# A minibinder for a Coriobacteriia peptidyl-prolyl cis-trans isomerase

A tryptophan on a β-strand marks this site on a peptidyl-prolyl cis-trans isomerase from Coriobacteriia, the target of a 63-residue helical minibinder. Every structure and binding outcome here comes from computation, not experiment.

Target: MDRANKAGRTAYLRYKGGVLGEEPLDDRSTGDPLAVVIGTMQLPRGVEEAVVGMEVGEARSIEVPPELGYGAYQDKLASWHLKGMVEHGYDLKAGDVVFWTNPDDGRRMPAWVTEETADMVKLDFNHPFAGKTLAYWVELVDLR

Starting binder: MDETTAKITAISFAYIYRKNKERAKRIFKTLTEKEKKQVWKQIKKFLRGNKELLEEVYRDITQ

The two are predicted to dock like this:
Amino acid sequence: MDRANKAGRTAYLRYKGGVLGEEPLDDRSTGDPLAVVIGTMQLPRGVEEAVVGMEVGEARSIEVPPELGYGAYQDKLASWHLKGMVEHGYDLKAGDVVFWTNPDDGRRMPAWVTEETADMVKLDFNHPFAGKTLAYWVELVDLR
Amino acid sequence: MDETTAKITAISFAYIYRKNKERAKRIFKTLTEKEKKQVWKQIKKFLRGNKELLEEVYRDITQ
């Protein structure tokens, strides 16, 4: 069977996954399989690559490193801001999410509050899973 | 809100919700009504297979 020719075909998958060592958040392991078009990046690259190498009826548990997941954590996407310039800034605690409004175009972006001092908060705009290894269980139910 | 931002918001919400339910609810409360609809659509997609969690979330954000 030519695994390289799976691109563009529809894989019918069951899967569950999330951050390695934590309970899965993304759980499609029960019920009707999810239809995923191979090559369209609907799942992390490491999961899609595993599916390409699987046979119909096969299930695998895999670890997905950041480079095959949601990318490396980028220190430059986290920076200090004055609490007075952030919505409800003096009420924020580490672990909160706040929406930051880009002054250039008015777009709102979520940011994690990672640190705080008396007058400042560190806002982190990385994807929540940036820099994290993911763990997935994947079953290839059908391939059409 | 564009689809990518709505997806990231939904993932952030779900991740925080398991750690601190009240903080996750604050995320949702800061959204406009249009944004709430966009983000809820993505939460449903992300948590589809986690029915118990999705039902709990729904009850929390509609009260």

Each variant is made from, and compared with, the working design, meaning the best so far.

## Around target Leu25

Y15R replaces a helix 1 tyrosine that hydrogen-bonds to target Glu22 and rests against Leu25 and Phe129. Predicted affinity is about level, so the tyrosine stays. The arginine forms a salt bridge with target Glu22 and a hydrogen bond to the Pro128 backbone, perhaps offsetting its lost contact with Leu25.

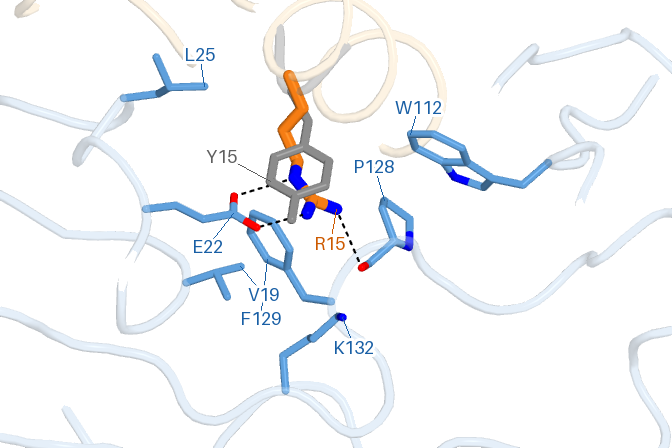
Y15R near target Glu22, Leu25 and Phe129, with the old side chain gray, the new one orange and target residues blue. The close-ups each come from a single predicted structure, whose polar contacts are dashed; some don't hold up in repeat predictions, and the text doesn't count them.

F46I changes a helix 3 phenylalanine that leans on target Leu25. The variant is predicted to bind about as before and is set aside. Isoleucine reaches the same leucine, as binder Ala14 now does, suggesting that this contact needs no aromatic ring.

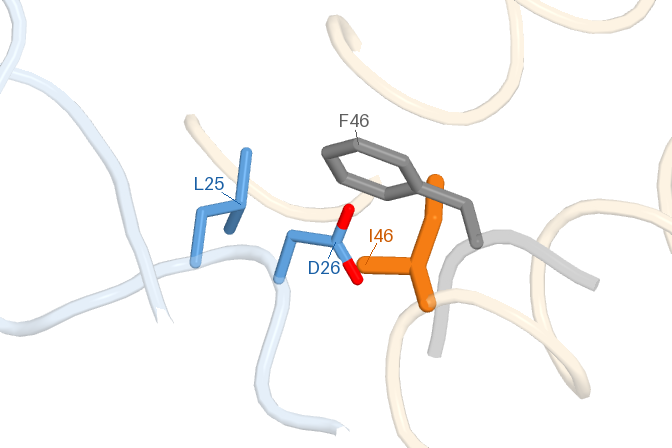
F46I beside target Leu25 and Asp26.

R18M/K19R alters neighbors in helix 1. Binder Arg18 pairs with target Glu23, hydrogen-bonds to the Pro24 backbone and lies against Leu25, while binder Lys19 only grazes target Glu22. Predicted affinity goes down, and the binder cannot be placed reliably. Losing the arginine's polar contacts is a plausible cause, though neither mutation is tested alone.

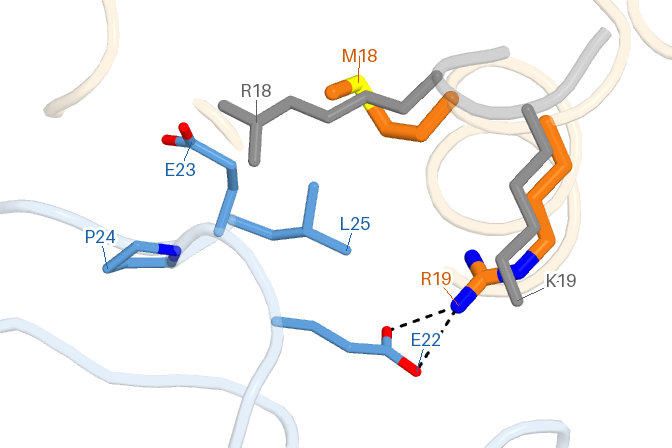
R18M/K19R with target Glu22, Glu23, Pro24 and Leu25.

R18F/R48K replaces the same arginine along with binder Arg48, a loop residue close to the like-charged target Arg28. The result is a predicted loss of affinity, with no dependable model of the complex. Phenylalanine cannot form a salt bridge, which may contribute.

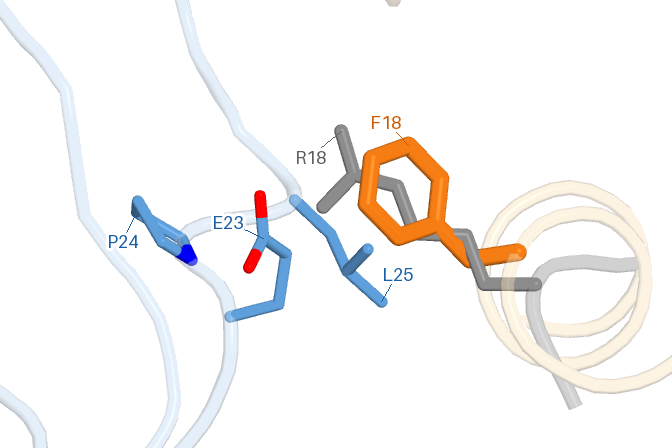
R18F with target Glu23, Pro24 and Leu25.

## Target Trp112 and the flanking charges

Y15I/R48D removes the binder tyrosine from target Glu22, Leu25 and Phe129 and reverses the charge facing target Arg28. This variant is predicted to bind more readily and becomes the working design. Binder Ile15 meets target Trp112, binder Ser12 gains a hydrogen bond to that ring, and binder Asp48 pairs with target Arg28, although binder Arg26 loses its salt bridge to target Asp96. The new packing, the relieved repulsion or both could be responsible.

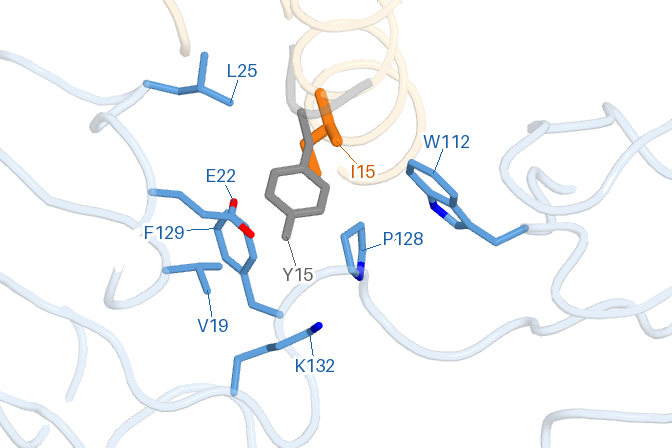
Y15I among target Glu22, Leu25, Trp112 and Phe129.

I15L swaps the isoleucine against target Trp112 for its isomer. Computed affinity falls sharply, and no trustworthy pose emerges. Since both side chains are hydrophobic and equal in size, where they branch probably matters.

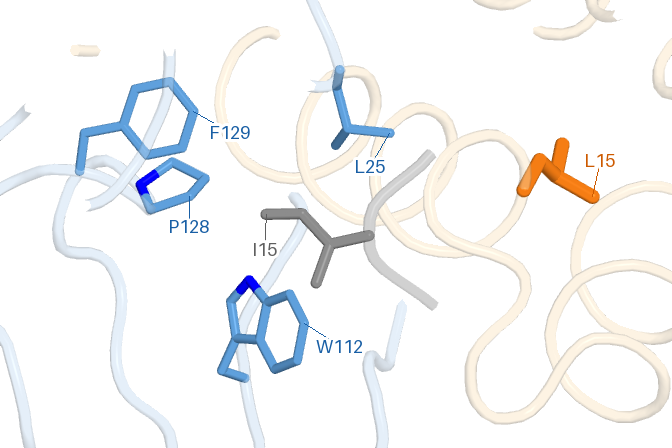
I15L laid onto the earlier design's pose, near target Leu25, Trp112 and Phe129.

S12E/I15V changes two helix 1 residues that touch target Trp112, including the serine that hydrogen-bonds to it. The prediction is an affinity loss, with the binding geometry unresolved. Glutamate may crowd a largely nonpolar patch, or valine may be too short to fill it.

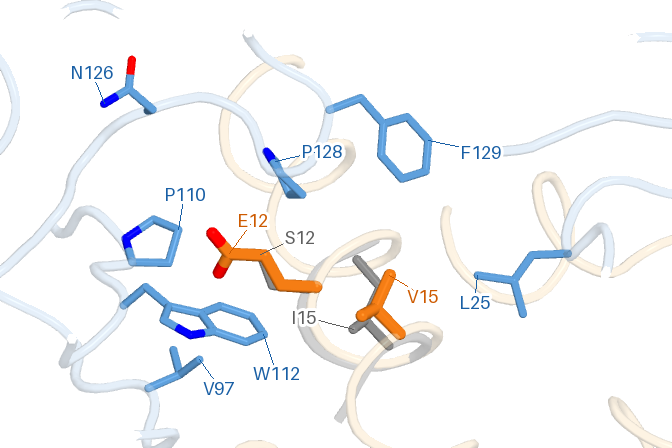
S12E/I15V facing target Val97, Pro110 and Trp112.

R18E/E35Q alters two salt bridges, from binder Arg18 to target Glu23 and from binder Glu35, in helix 3, to target Arg108. The variant is expected to bind far less readily. Its contacts are uncertain, but a glutamate facing target Glu23 would likely be repelled, and neutral glutamine cannot preserve the other ion pair.

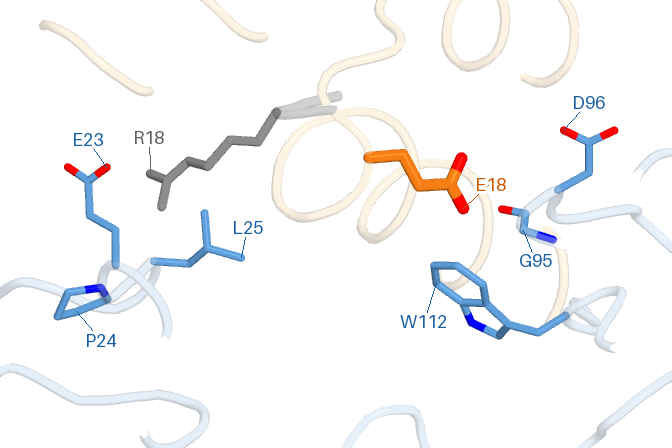
R18E overlaid on the earlier design's pose, near target Glu23, Pro24 and Leu25.

## The target strand from Asp96 to Phe99

I27F enlarges a helix 2 residue that contacts target Val97. Predicted affinity goes up, and the mutation is carried forward. The ring spans target Val97, Val98 and Phe99, so broader coverage of this hydrophobic strand is the likely reason.

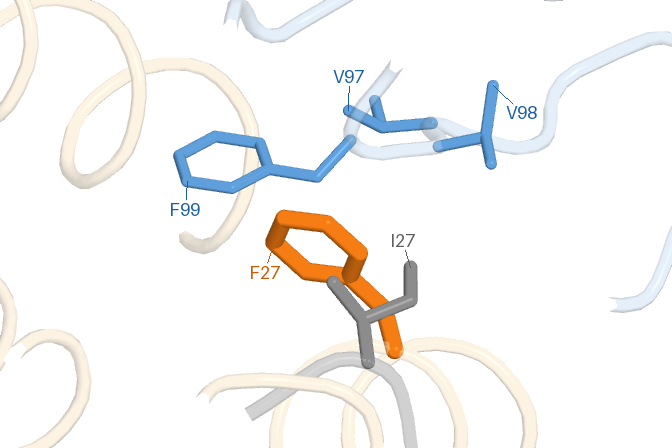
I27F against target Val97, Val98 and Phe99.

R23D/F27M replaces that ring and binder Arg23, also in helix 2, which pairs with target Asp96, touches Lys93 and hydrogen-bonds to the Asp91 backbone. The predicted affinity loss is large, and no reliable pose remains. Aspartate would face an acidic patch and methionine lacks the ring's flat surface, so either could be at fault.

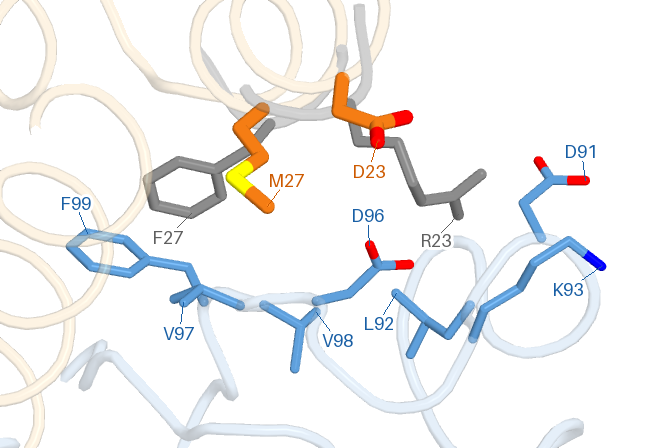
R23D/F27M laid onto the earlier design's pose, with target Asp91, Asp96, Val97 and Phe99.

E35L/G49H changes binder Glu35, which touches target Phe99 and pairs with Arg108, and binder Gly49, a loop residue just brushing target Asp27. The variant is predicted to bind less readily. Leucine keeps the contact with target Phe99 and histidine reaches Asp27, but the salt bridge is gone, which may outweigh the added packing.

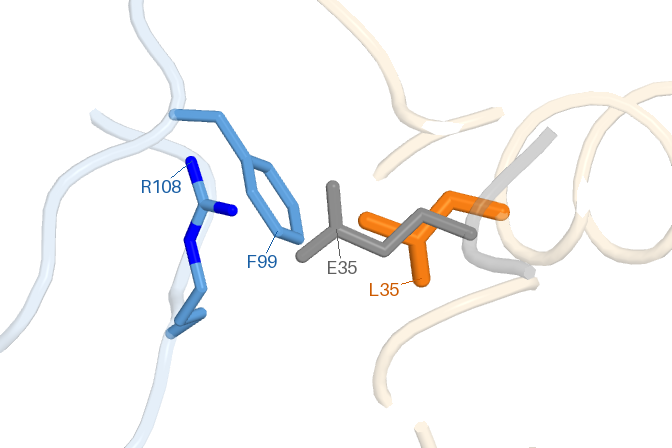
E35L beside target Phe99 and Arg108.

## The target's Pro128 loop and nearby strands

I11H alters a helix 1 isoleucine lying against target Pro128 and Phe129. Modelled affinity drops. Histidine contacts target Leu25 instead, and leaving the nonpolar loop appears to cost more than the binder gains from new backbone hydrogen bonds to target Asp27.

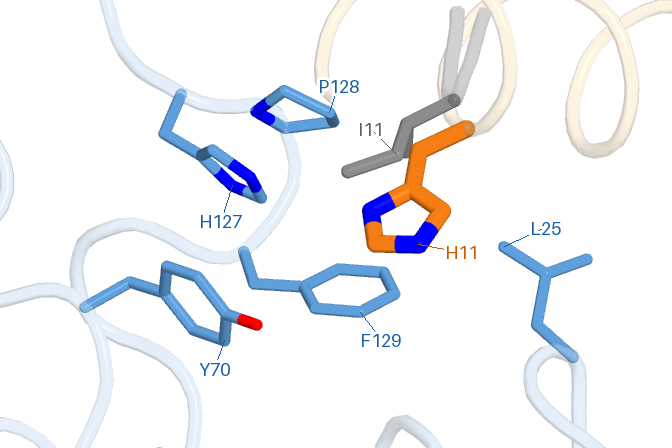
I11H among target Leu25, Pro128 and Phe129.

F27R puts a charge in place of the binder ring covering target Val97, Val98 and Phe99. Affinity shows a predicted loss. Arginine forms salt bridges with target Asp91 and Asp96 but gives up Val98 and Phe99, and binder Met1 and Glu35 also leave target Phe99. Nonpolar coverage seems more valuable here than extra ion pairs.

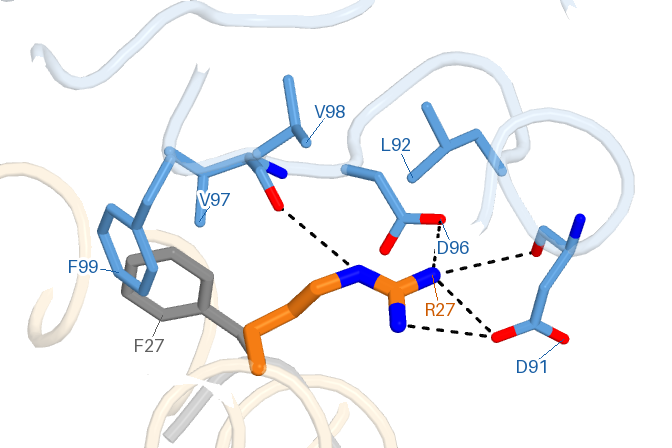
F27R with target Asp91, Asp96, Val97 and Phe99.

I8F/S12L enlarges two helix 1 residues: the isoleucine against target Pro110, His127 and Pro128, and the serine against target Val97 and Trp112. The binder is expected to engage the target less readily. Both side chains reach further, but the hydrogen bond to target Trp112 disappears and binder Ile11 loses target Phe129. Crowding or the missing bond may explain the result.

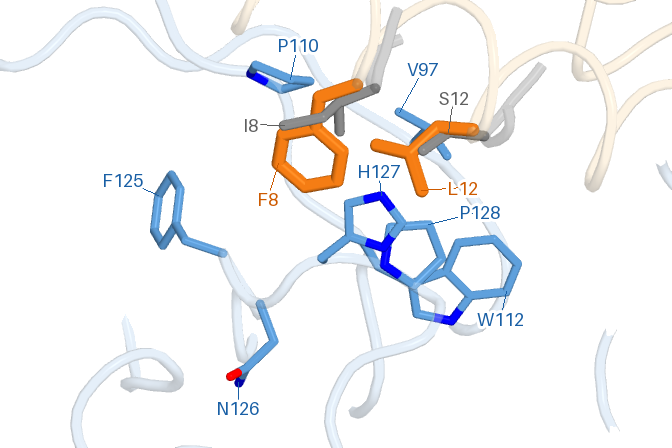
I8F/S12L with target Val97, Pro110, Trp112 and Pro128.

## The target's Leu25 and Val97 strands

A14L extends a helix 1 alanine that scarcely reaches target Leu25. Predicted affinity rises, and the mutation joins the working design. Binder Leu14 and Ile11 both settle against that leucine, probably burying it more fully, while binder Phe46 gains a backbone hydrogen bond with target Asp27.

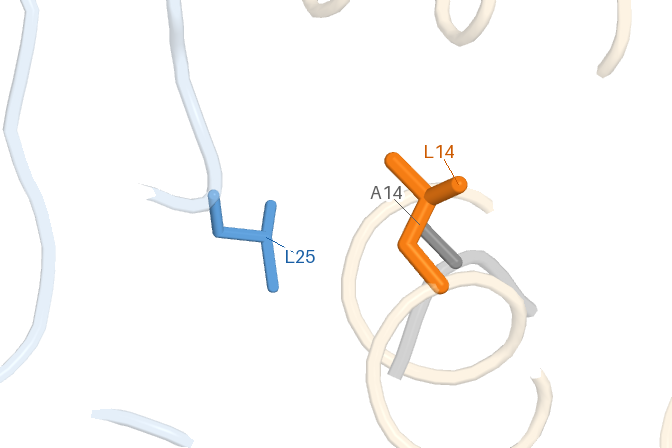
A14L beside target Leu25.

F27Y adds a hydroxyl to the binder ring over target Val97, Val98 and Phe99. Predicted affinity is near parity, so phenylalanine stays. Tyrosine covers the same residues, suggesting that the ring does the work.

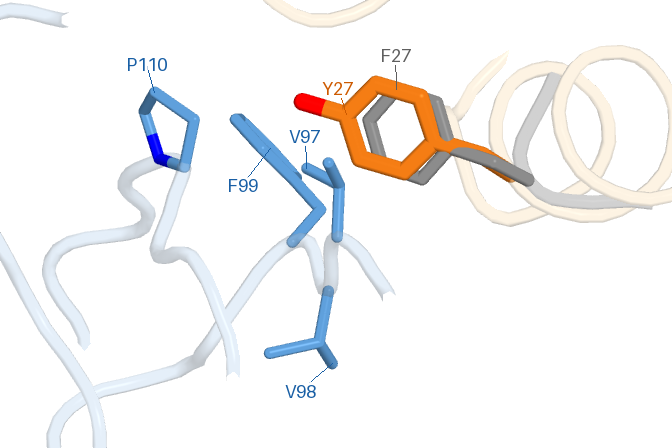
F27Y against target Val97, Val98 and Phe99.

I16L/D48R changes a helix 1 isoleucine touching target Val97 and Trp112, and restores arginine at binder position 48, where aspartate now makes only a backbone hydrogen bond with target Asp27. The variant is predicted to bind more readily, and both mutations are kept. Leucine has the same partners, while arginine retains the backbone bond and adds a hydrogen bond to the backbone of target Asp32. Either that bond or a subtly better leucine fit could account for the gain.

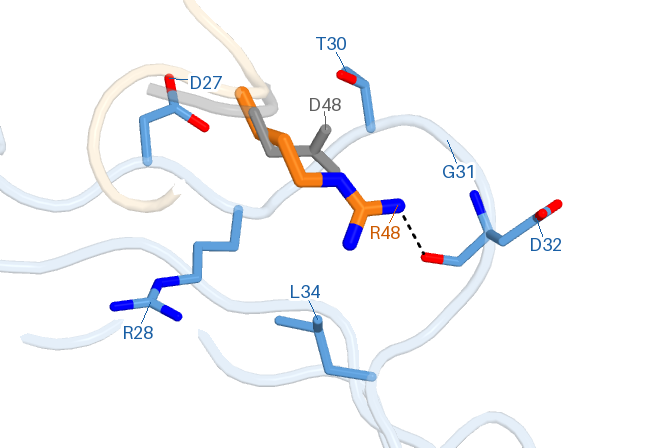
D48R near target Asp27, Arg28 and Asp32.

I15W/K45Q replaces binder Ile15, now against target Leu25 and Trp112, and a helix 3 lysine that skims target Asp26, Asp27 and Arg28. The outcome is a predicted affinity loss. The new tryptophan spreads to target Val19, Glu22, Pro128 and Phe129, while glutamine makes little contact. Binder Ile11 and Leu14 both lose target Leu25, suggesting that the bulky ring displaces its neighbors.

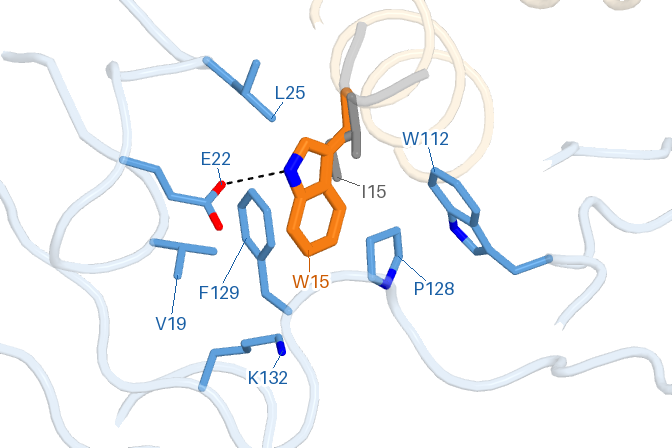
I15W among target Glu22, Leu25, Trp112 and Phe129.

## The whole interface

The best design carries A14L/Y15I/I16L/I27F, with position 48 back at its starting arginine. It is predicted to bind far better than the starting binder, and its interface is modelled with confidence.

Final binder: MDETTAKITAISFLILYRKNKERAKRFFKTLTEKEKKQVWKQIKKFLRGNKELLEEVYRDITQ

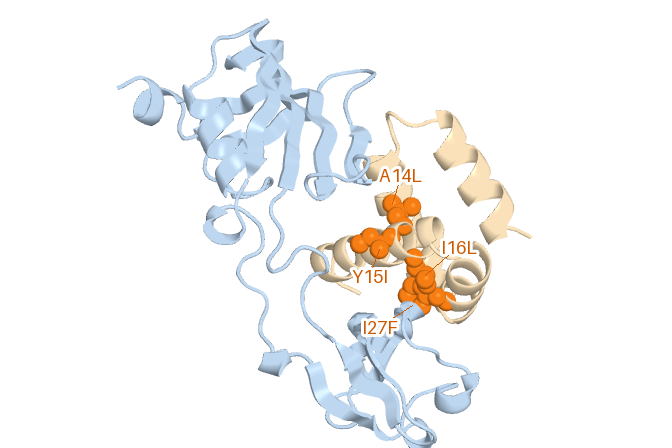
The final complex, with the target pale blue, the binder pale orange and side chains that differ from the start as orange spheres.

The predictions favor a closely fitted hydrophobic center. On binder helix 1, that means Ile8 and Ile11 against the target's Pro128 loop, Leu14 on target Leu25, and Ile15 and Leu16 around target Trp112, with a small hydrogen-bonding serine at position 12. Binder position 27 does best with an aromatic ring, phenylalanine or tyrosine, across target Val97 to Phe99.

Around that center, they favor keeping binder Arg18, Arg23 and Glu35 opposite target Glu23, Asp96 and Arg108, respectively, though this evidence comes only from paired mutations. The binder loop around position 48 holds target Asp27 through its backbone and shows no consistent charge preference.

The predictions argue against removing or reversing those three charges, and against histidine at binder position 11, leucine at 15 or arginine at 27. Added bulk at 8, 12 or 15 also appears in variants predicted to bind more weakly, where a larger side chain gains contacts while its neighbors lose theirs.